# Side-chain choices in a minibinder for FliS

The target is the flagellar biosynthesis protein FliS from Fusibacter: MAVMNPYNYQKPKNFIQRPPVKPLPENSGAIKRESRTTDKIDQYLESRIMSAKPEELTYMLYDGLVKFIKKAIIQLDDEKYEEVNYNSQRAQAILDELRSTLNMDIAMSQSLDALYEYMSYKLLMANVEKSKAFFSDALEIAEDFKATWKQAFNIKF

The starting design is a 64-residue minibinder: VDFDDLVDAQEKYGYSRALDMQNEAFLLVDKLDAGEAEDFSPETRKATEIFLKGLKSDYRKVFG

The predicted pose of the binder on its target:
């Protein structure tokens, strides 16, 4: 691939997507897995995403990471371990994507990857041990990334 | 707002741009740290200094 240039950045023609993390069915009962009413909701969300600036989209990844960790902590207090697992896995998926696309030719990417790895490790241990403290360790760094990104780009969300 | 829906939509419509922005921002951080930022606008320098300071602070919290 050609070396990317901030002044002439060319987006990849083929976006490599990782498999989405999906909620598991809750049980074998008559649980309806609702398909969304996709035309209106999908059009709204598509428009919102397509109109967002790139720095806002990155902020939304960090915001999602923070919120999934916070949900896991709340659900841990409520002993809802299936939901703890789901939200921890959603947070992990965001970190995996952030790590997998880092350009390691950039010297700072090694430090960034180490921080993402730390958060990923803490989330794994938090979920395995059902540890609020490990979730909180990851959350502290995730909130710092979110706040730093918001401040640097003056994001209004 | 349901953030699961927003994250799912971002996966479908916006991940490439979000992730490319990460690399663009940290390329600027790398240049600033290396002393190669003489042509930065004041706005770019300020934002990049915020990122560099934040990254160093977090690194110190975790590893230092």
């Amino acid at each position: 691939m050609a070396v990317m240039n901030p002044y002439n950045y060319q987006k990849p023609k083929n976006f490599i997507q990782r498999p989405p993390v999906k909620p598991l069915p809750e049980n074998s009962g008559a649980i309806k897995r609702e398909s969304r009413t996709t035309d209106k909701i999908d059009q709204y969300l598509e428009s919102r995403i397509m109109s967002a600036k790139p720095e806002e989209l990155t902020y939304m990844l960090y915001d999602g990471l923070v919120k999934f960790i916070k949900k896991a902590i709340i659900q841990l207090d409520d002993e809802k371990y299936e939901e703890v697992n789901y939200n921890s896995q959603r947070a992990q998926a965001i970190l995996d994507e952030l790590r997998s696309t880092l350009n390691m030719d950039i010297a700072m990417s090694q430090s960034l990857d180490a921080l993402y790895e730390y958060m990923s490790y803490k989330l794994l241990m938090a979920n395995v041990e059902k540890s609020k403290a490990f979730f909180s360790d990851a959350l502290e760094i995730a909130e710092d990334f979110k706040a730093t990104w918001k401040q640097a780009f003056n994001i209004k969300f | 707002v349901d953030f699961d829906d927003l994250v799912d939509a971002q996966e479908k419509y916006g991940y490439s741009r979000a992730l490319d922005m990460q690399n663009e921002a940290f390329l600027l951080v790398d240049k600033l740290d290396a002393g190669e930022a003489e042509d930065f606008s004041p706005e770019t320098r300020k934002a990049t200094e915020i990122f560099l300071k934040g990254l160093k602070s977090d690194y110190r919290k975790v590893f230092g």

The site is mostly helical. Binder helix 1 lies against target L45, M60, F68 and R90. Helix 2 runs from target L57 and L61 toward I106 and M108, and helix 3 covers target L115, D144 and W149. Structures and binding outcomes alike are computed predictions, with no experiment behind them.

Each candidate is compared with the reference, the best design so far. Numbered positions belong to the binder, while residue names such as L57 belong to the target unless marked otherwise.

## Around target W149 and A114

Candidate 1 changes V to W at position 29, where valine rests against M108. Predicted affinity falls sharply. The tryptophan contacts W149 instead, and binder L52 and L55 now meet M108. The bulky ring probably forces an unfavorable repacking where helices 2 and 3 meet the target.

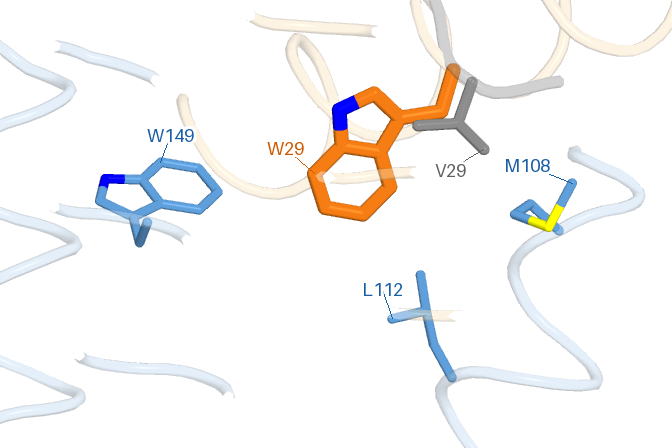
V to W at position 29, with the old side chain gray, the new one orange, and target M108, L112 and W149 blue. Only one of the repeated predictions is pictured each time, with dashes for its possible hydrogen bonds; the description keeps to bonds found in a majority of the models.

Candidate 2 combines K to R at position 12, R to M at position 17 and Q to F at position 22. The lysine forms a salt bridge with D42, and the original arginine hydrogen-bonds to the backbone of I49 and A52. The glutamine bonds to Y116 and the L98 backbone.

This candidate is predicted to bind far worse. The salt bridge survives, but methionine keeps only a contact with L57, and phenylalanine lodges among T58, Y62, L98 and W149. Lost hydrogen bonds are a plausible cause, though no single change can be blamed.

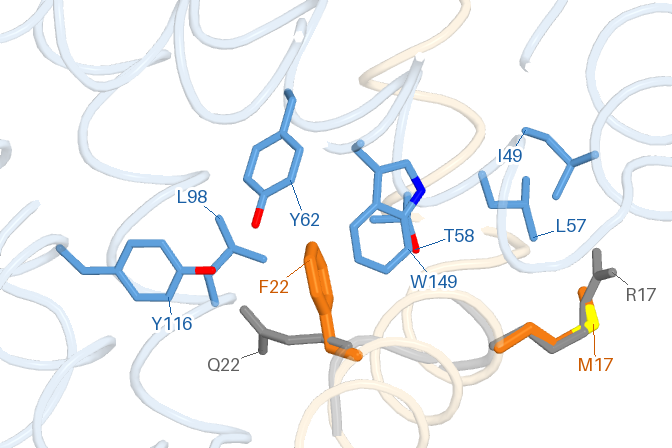
Q to F at position 22 and R to M at position 17, with target I49, L57, L98 and Y116.

Candidate 3 changes F to L at position 63, whose ring lies against A114. The predicted effect is negative. Leucine finds no lasting partner on the target, perhaps because it lacks the ring's reach.

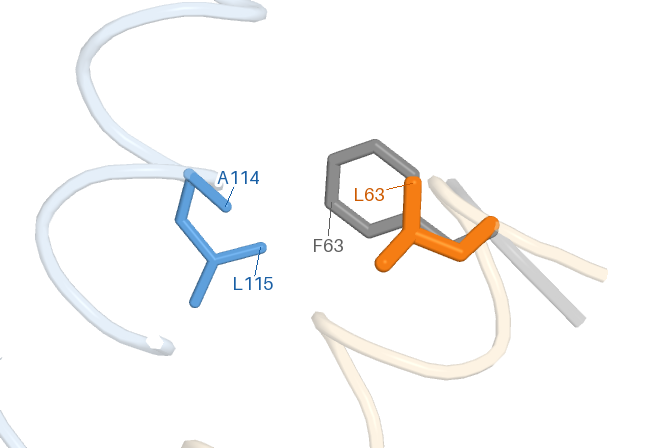
F to L at position 63, with target A114 and L115.

## Helix 1 and the adjoining loop

Candidate 4 changes D to A at position 5, where aspartate only grazes L45. It is predicted to bind better and replaces the starting design as the reference. Alanine is just as peripheral, so its contacts do not explain the gain, although its preference for helices may help.

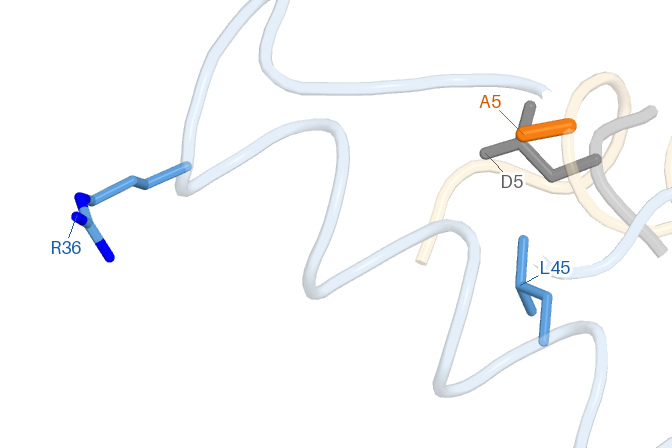
D to A at position 5, with target R36 and L45.

Candidate 5 changes G to F at position 14, a loop residue that brushes I49 and L57. The change is predicted to weaken binding greatly. The ring reaches I49, L57, M60 and L61, but the binder shifts, and its Q10 and Y13 lose their hold on M60 and I49, respectively. The loop may need glycine's small size or backbone freedom.

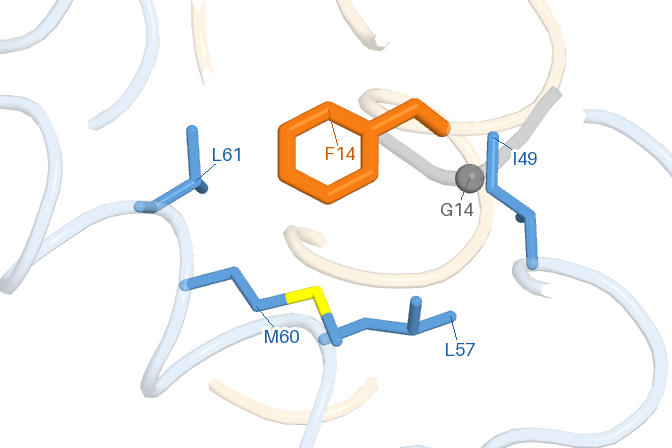
G to F at position 14, with target I49, L57, M60 and L61.

## The surfaces facing helices 2 and 3

Candidate 6 changes F to L at position 51, which sits against T148, W149, A152 and F153. Predicted affinity rises, and the leucine joins alanine 5 in the reference. It gives up T148 but keeps the other partners, while binder F26 and D33 gain M108 and binder L55 gains S111. A smaller hydrophobic group may let the neighboring side chains settle closer.

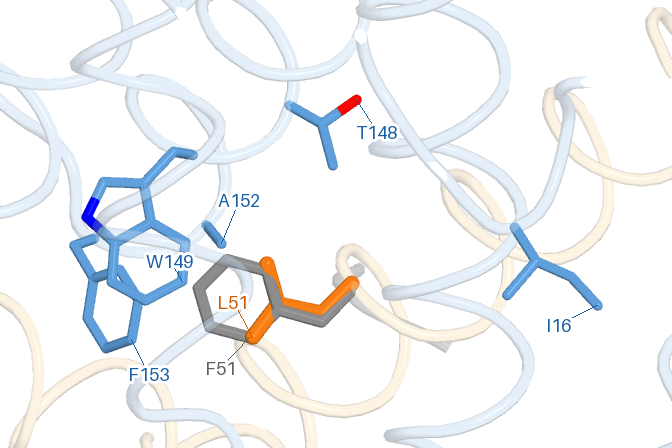
F to L at position 51, with target T148, W149, A152 and F153.

Candidate 7 changes A to M at position 18. Alanine nestles against L57 and L61, and its backbone hydrogen-bonds to T58. The predicted effect is strongly negative. Methionine keeps those contacts, but binder V7, Q10 and Y15 each lose packing, suggesting that the longer side chain crowds the interface.

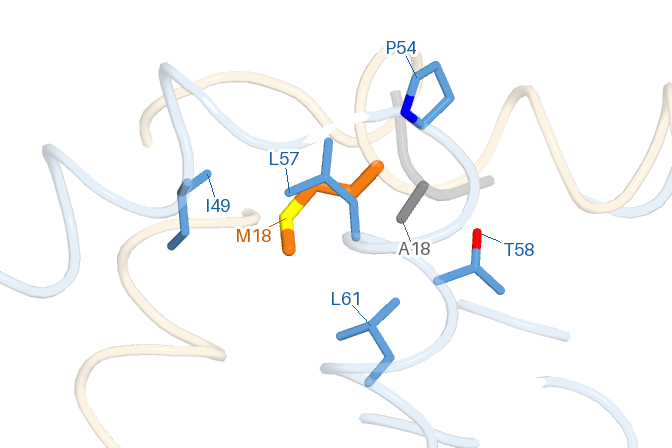
A to M at position 18, with target L57, T58 and L61.

Candidate 8 brings together V to S at position 1, M to I at position 21 and N to E at position 23. Valine touches L45, methionine spans P54, E55, W149 and F153, and asparagine hydrogen-bonds to the backbone of T101 and N103.

Predicted affinity drops steeply. Serine and glutamate make only glancing contacts, and isoleucine retains just P54 and W149. Reduced packing and the loss of asparagine's hydrogen-bond donor may both contribute, but their effects cannot be separated.

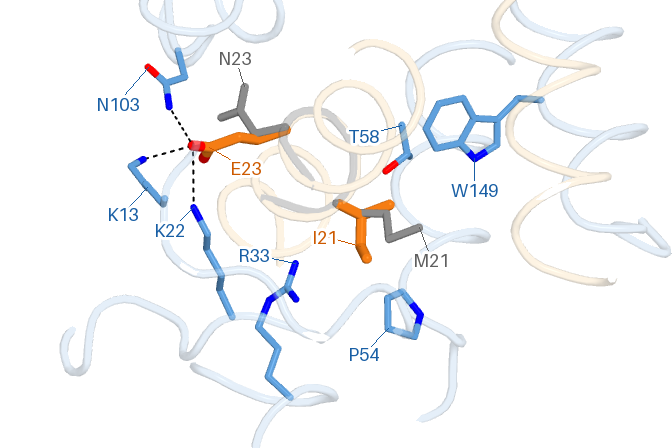
M to I at position 21 and N to E at position 23, with the old binder overlaid on the new pose beside target P54, N103 and W149.

## The flanks of the site

Candidate 9 changes A to W at position 9, next to L45. It is predicted to bind worse. Tryptophan adds contacts with D42 and E46, but binder F3 parts from F68 and binder D4 from Y86. Accommodating the ring may unsettle the start of helix 1.

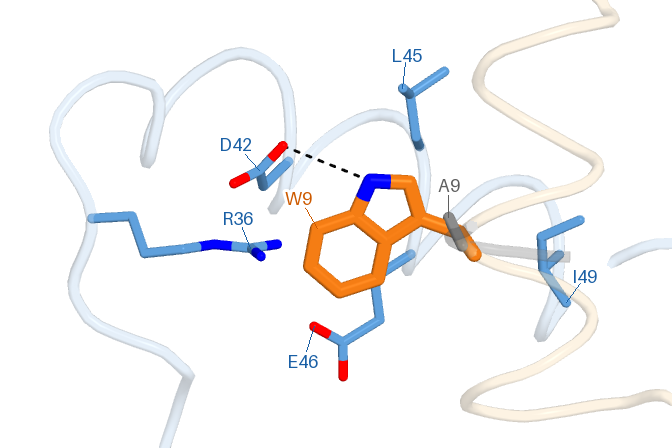
A to W at position 9, with target D42, L45 and E46.

Candidate 10 changes D to R at position 30. Aspartate touches I106, A107 and M108 and hydrogen-bonds to the backbone of A107 and M108. Predicted affinity is about the same, and the reference stays. Arginine keeps only I106, so those hydrogen bonds seem to add little, perhaps because water can replace them.

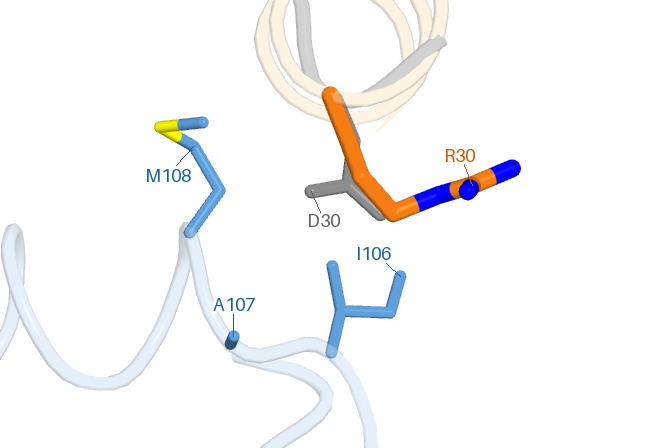
D to R at position 30, with target I106, A107 and M108.

Candidate 11 combines Y to N at position 13, D to V at position 58 and K to R at position 61. Tyrosine leans on E46 and I49. Aspartate touches L115, I141 and F145 and lies beside the like-charged D144, while lysine forms salt bridges with E140 and D144.

Together the changes are predicted to weaken binding substantially. Arginine preserves the salt bridges, but asparagine hardly reaches the target, and valine loses I141 and F145. The lost packing may outweigh any relief of charge repulsion.

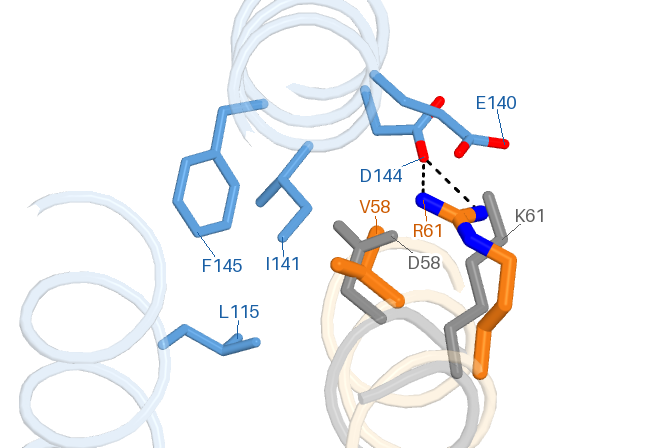
D to V at position 58 and K to R at position 61, with target L115, E140, I141, D144 and F145.

Candidate 12 changes G to Y at position 54, which only skims T148. Predicted affinity falls. Tyrosine covers D144, F145 and T148, yet the adjacent binder L55 loses S111 and L112. The ring may prop this part of helix 3 away from its partners.

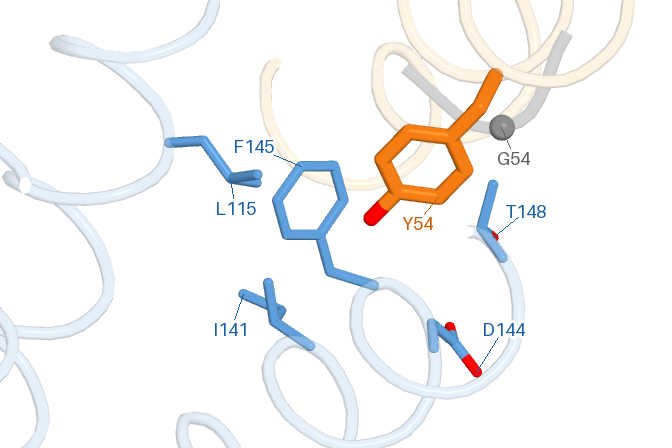
G to Y at position 54, with target D144, F145 and T148.

## Around target L57 and L112

Candidate 13 changes A to N at position 18, replacing the methyl group beside L57 and L61. It is predicted to bind much worse. Asparagine hydrogen-bonds to T58 but loses both leucines. Taken with the methionine result, this suggests a space suited to something both small and nonpolar.

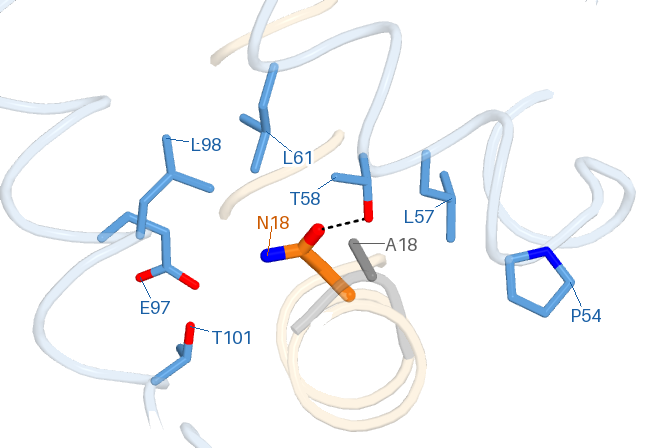
A to N at position 18, with target L57, T58 and L61.

Candidate 14 carries Y to P at position 13, D to Y at position 30 and L to W at position 55. In the reference, position 13 meets E46 and I49, position 30 meets I106 through M108, and position 55 meets M108, S111 and L112.

The predicted effect is large and negative. The binder moves on the target, with proline scarcely in contact, tyrosine touching A107, and tryptophan reaching F15, L112, F145 and W149. Proline may distort helix 1 and tryptophan may crowd helix 3, but neither is tested alone.

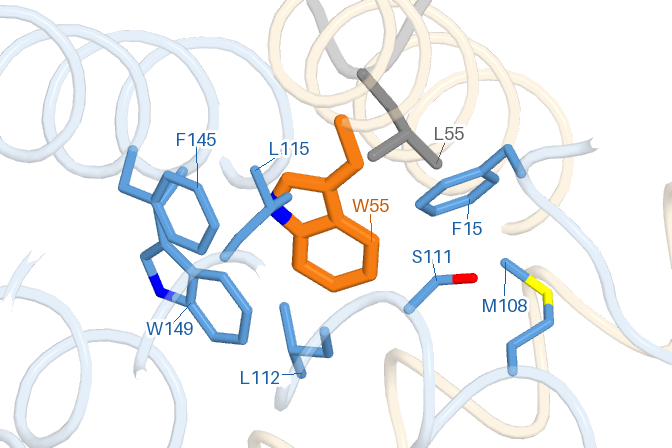
L to W at position 55, with target M108, S111, L112, F145 and W149.

Candidate 15 carries F to P at position 3, Q to L at position 10 and F to M at position 26. In the reference, position 3 meets G64, K67 and F68, position 10 meets I49 and M60, and position 26 meets M108, L112 and W149.

The set is predicted to strengthen binding and enters the reference. Proline touches K67, F68 and K71 from the start of the helix, where its ring is usually tolerated. Leucine adds L57 and L61, and methionine fits among I106, M108, S109 and L112. Better hydrophobic fit is a likely reason, though the credit belongs to the set as a whole.

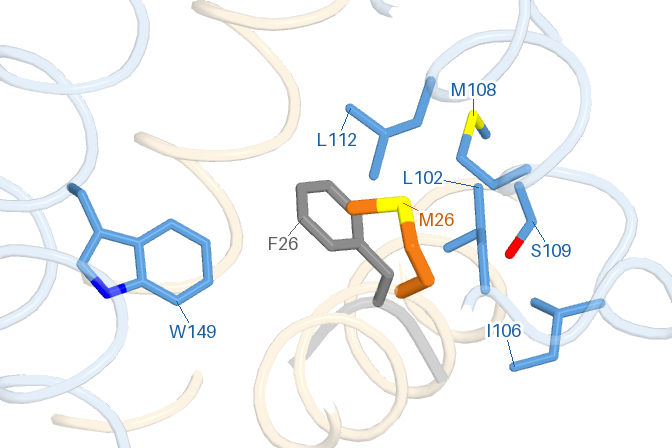
F to M at position 26, with target I106, M108, S109 and L112.

Candidate 16 combines R to Y at position 17, D to G at position 30 and I to L at position 50. Arginine touches L57 and bonds to the backbone of I49 and A52, aspartate bonds to the M108 backbone, and isoleucine rests on Q151 and A152.

Predicted affinity is essentially unchanged, so the reference stands. Tyrosine contacts V21, glycine only brushes M108, and leucine keeps the same partners. The lost hydrogen bonds may be dispensable, or offset by new packing on the target's N-terminal stretch.

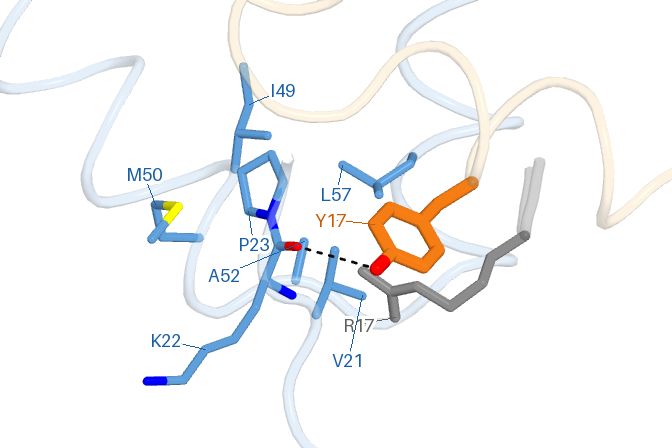
R to Y at position 17, with target V21, I49, A52 and L57.

## The whole interface

The best design is candidate 15, which is predicted to bind far better than the start. It carries the binder substitutions P3, A5, L10, M26 and L51, and its sequence is: VDPDALVDALEKYGYSRALDMQNEAMLLVDKLDAGEAEDFSPETRKATEILLKGLKSDYRKVFG

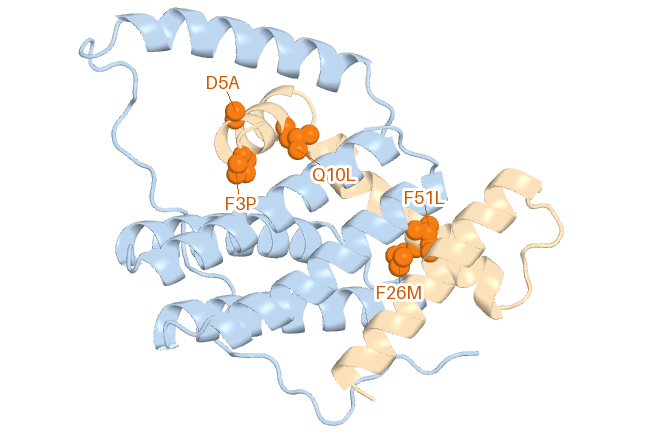
The final complex, with the target pale blue, the binder pale orange and the side chains that differ from the start as orange spheres.

The predictions favor moderately sized hydrophobic side chains: leucine at position 51 against W149, A152 and F153, and leucine 10 and methionine 26 as a set with proline 3. They prefer alanine at positions 5 and 18, valine over tryptophan at 29, and phenylalanine over leucine at 63.

The favored design also keeps amides at positions 22 and 23 for hydrogen bonds to the target backbone, acids at 4 and 8 facing R90, and lysines at 12 and 61 facing acidic residues, though none of these is tested alone. Position 30 appears tolerant.

Above all, the predictions argue against added bulk at positions 9, 14, 18, 29 and 54, where a larger side chain may make contacts of its own but tends to cost others elsewhere.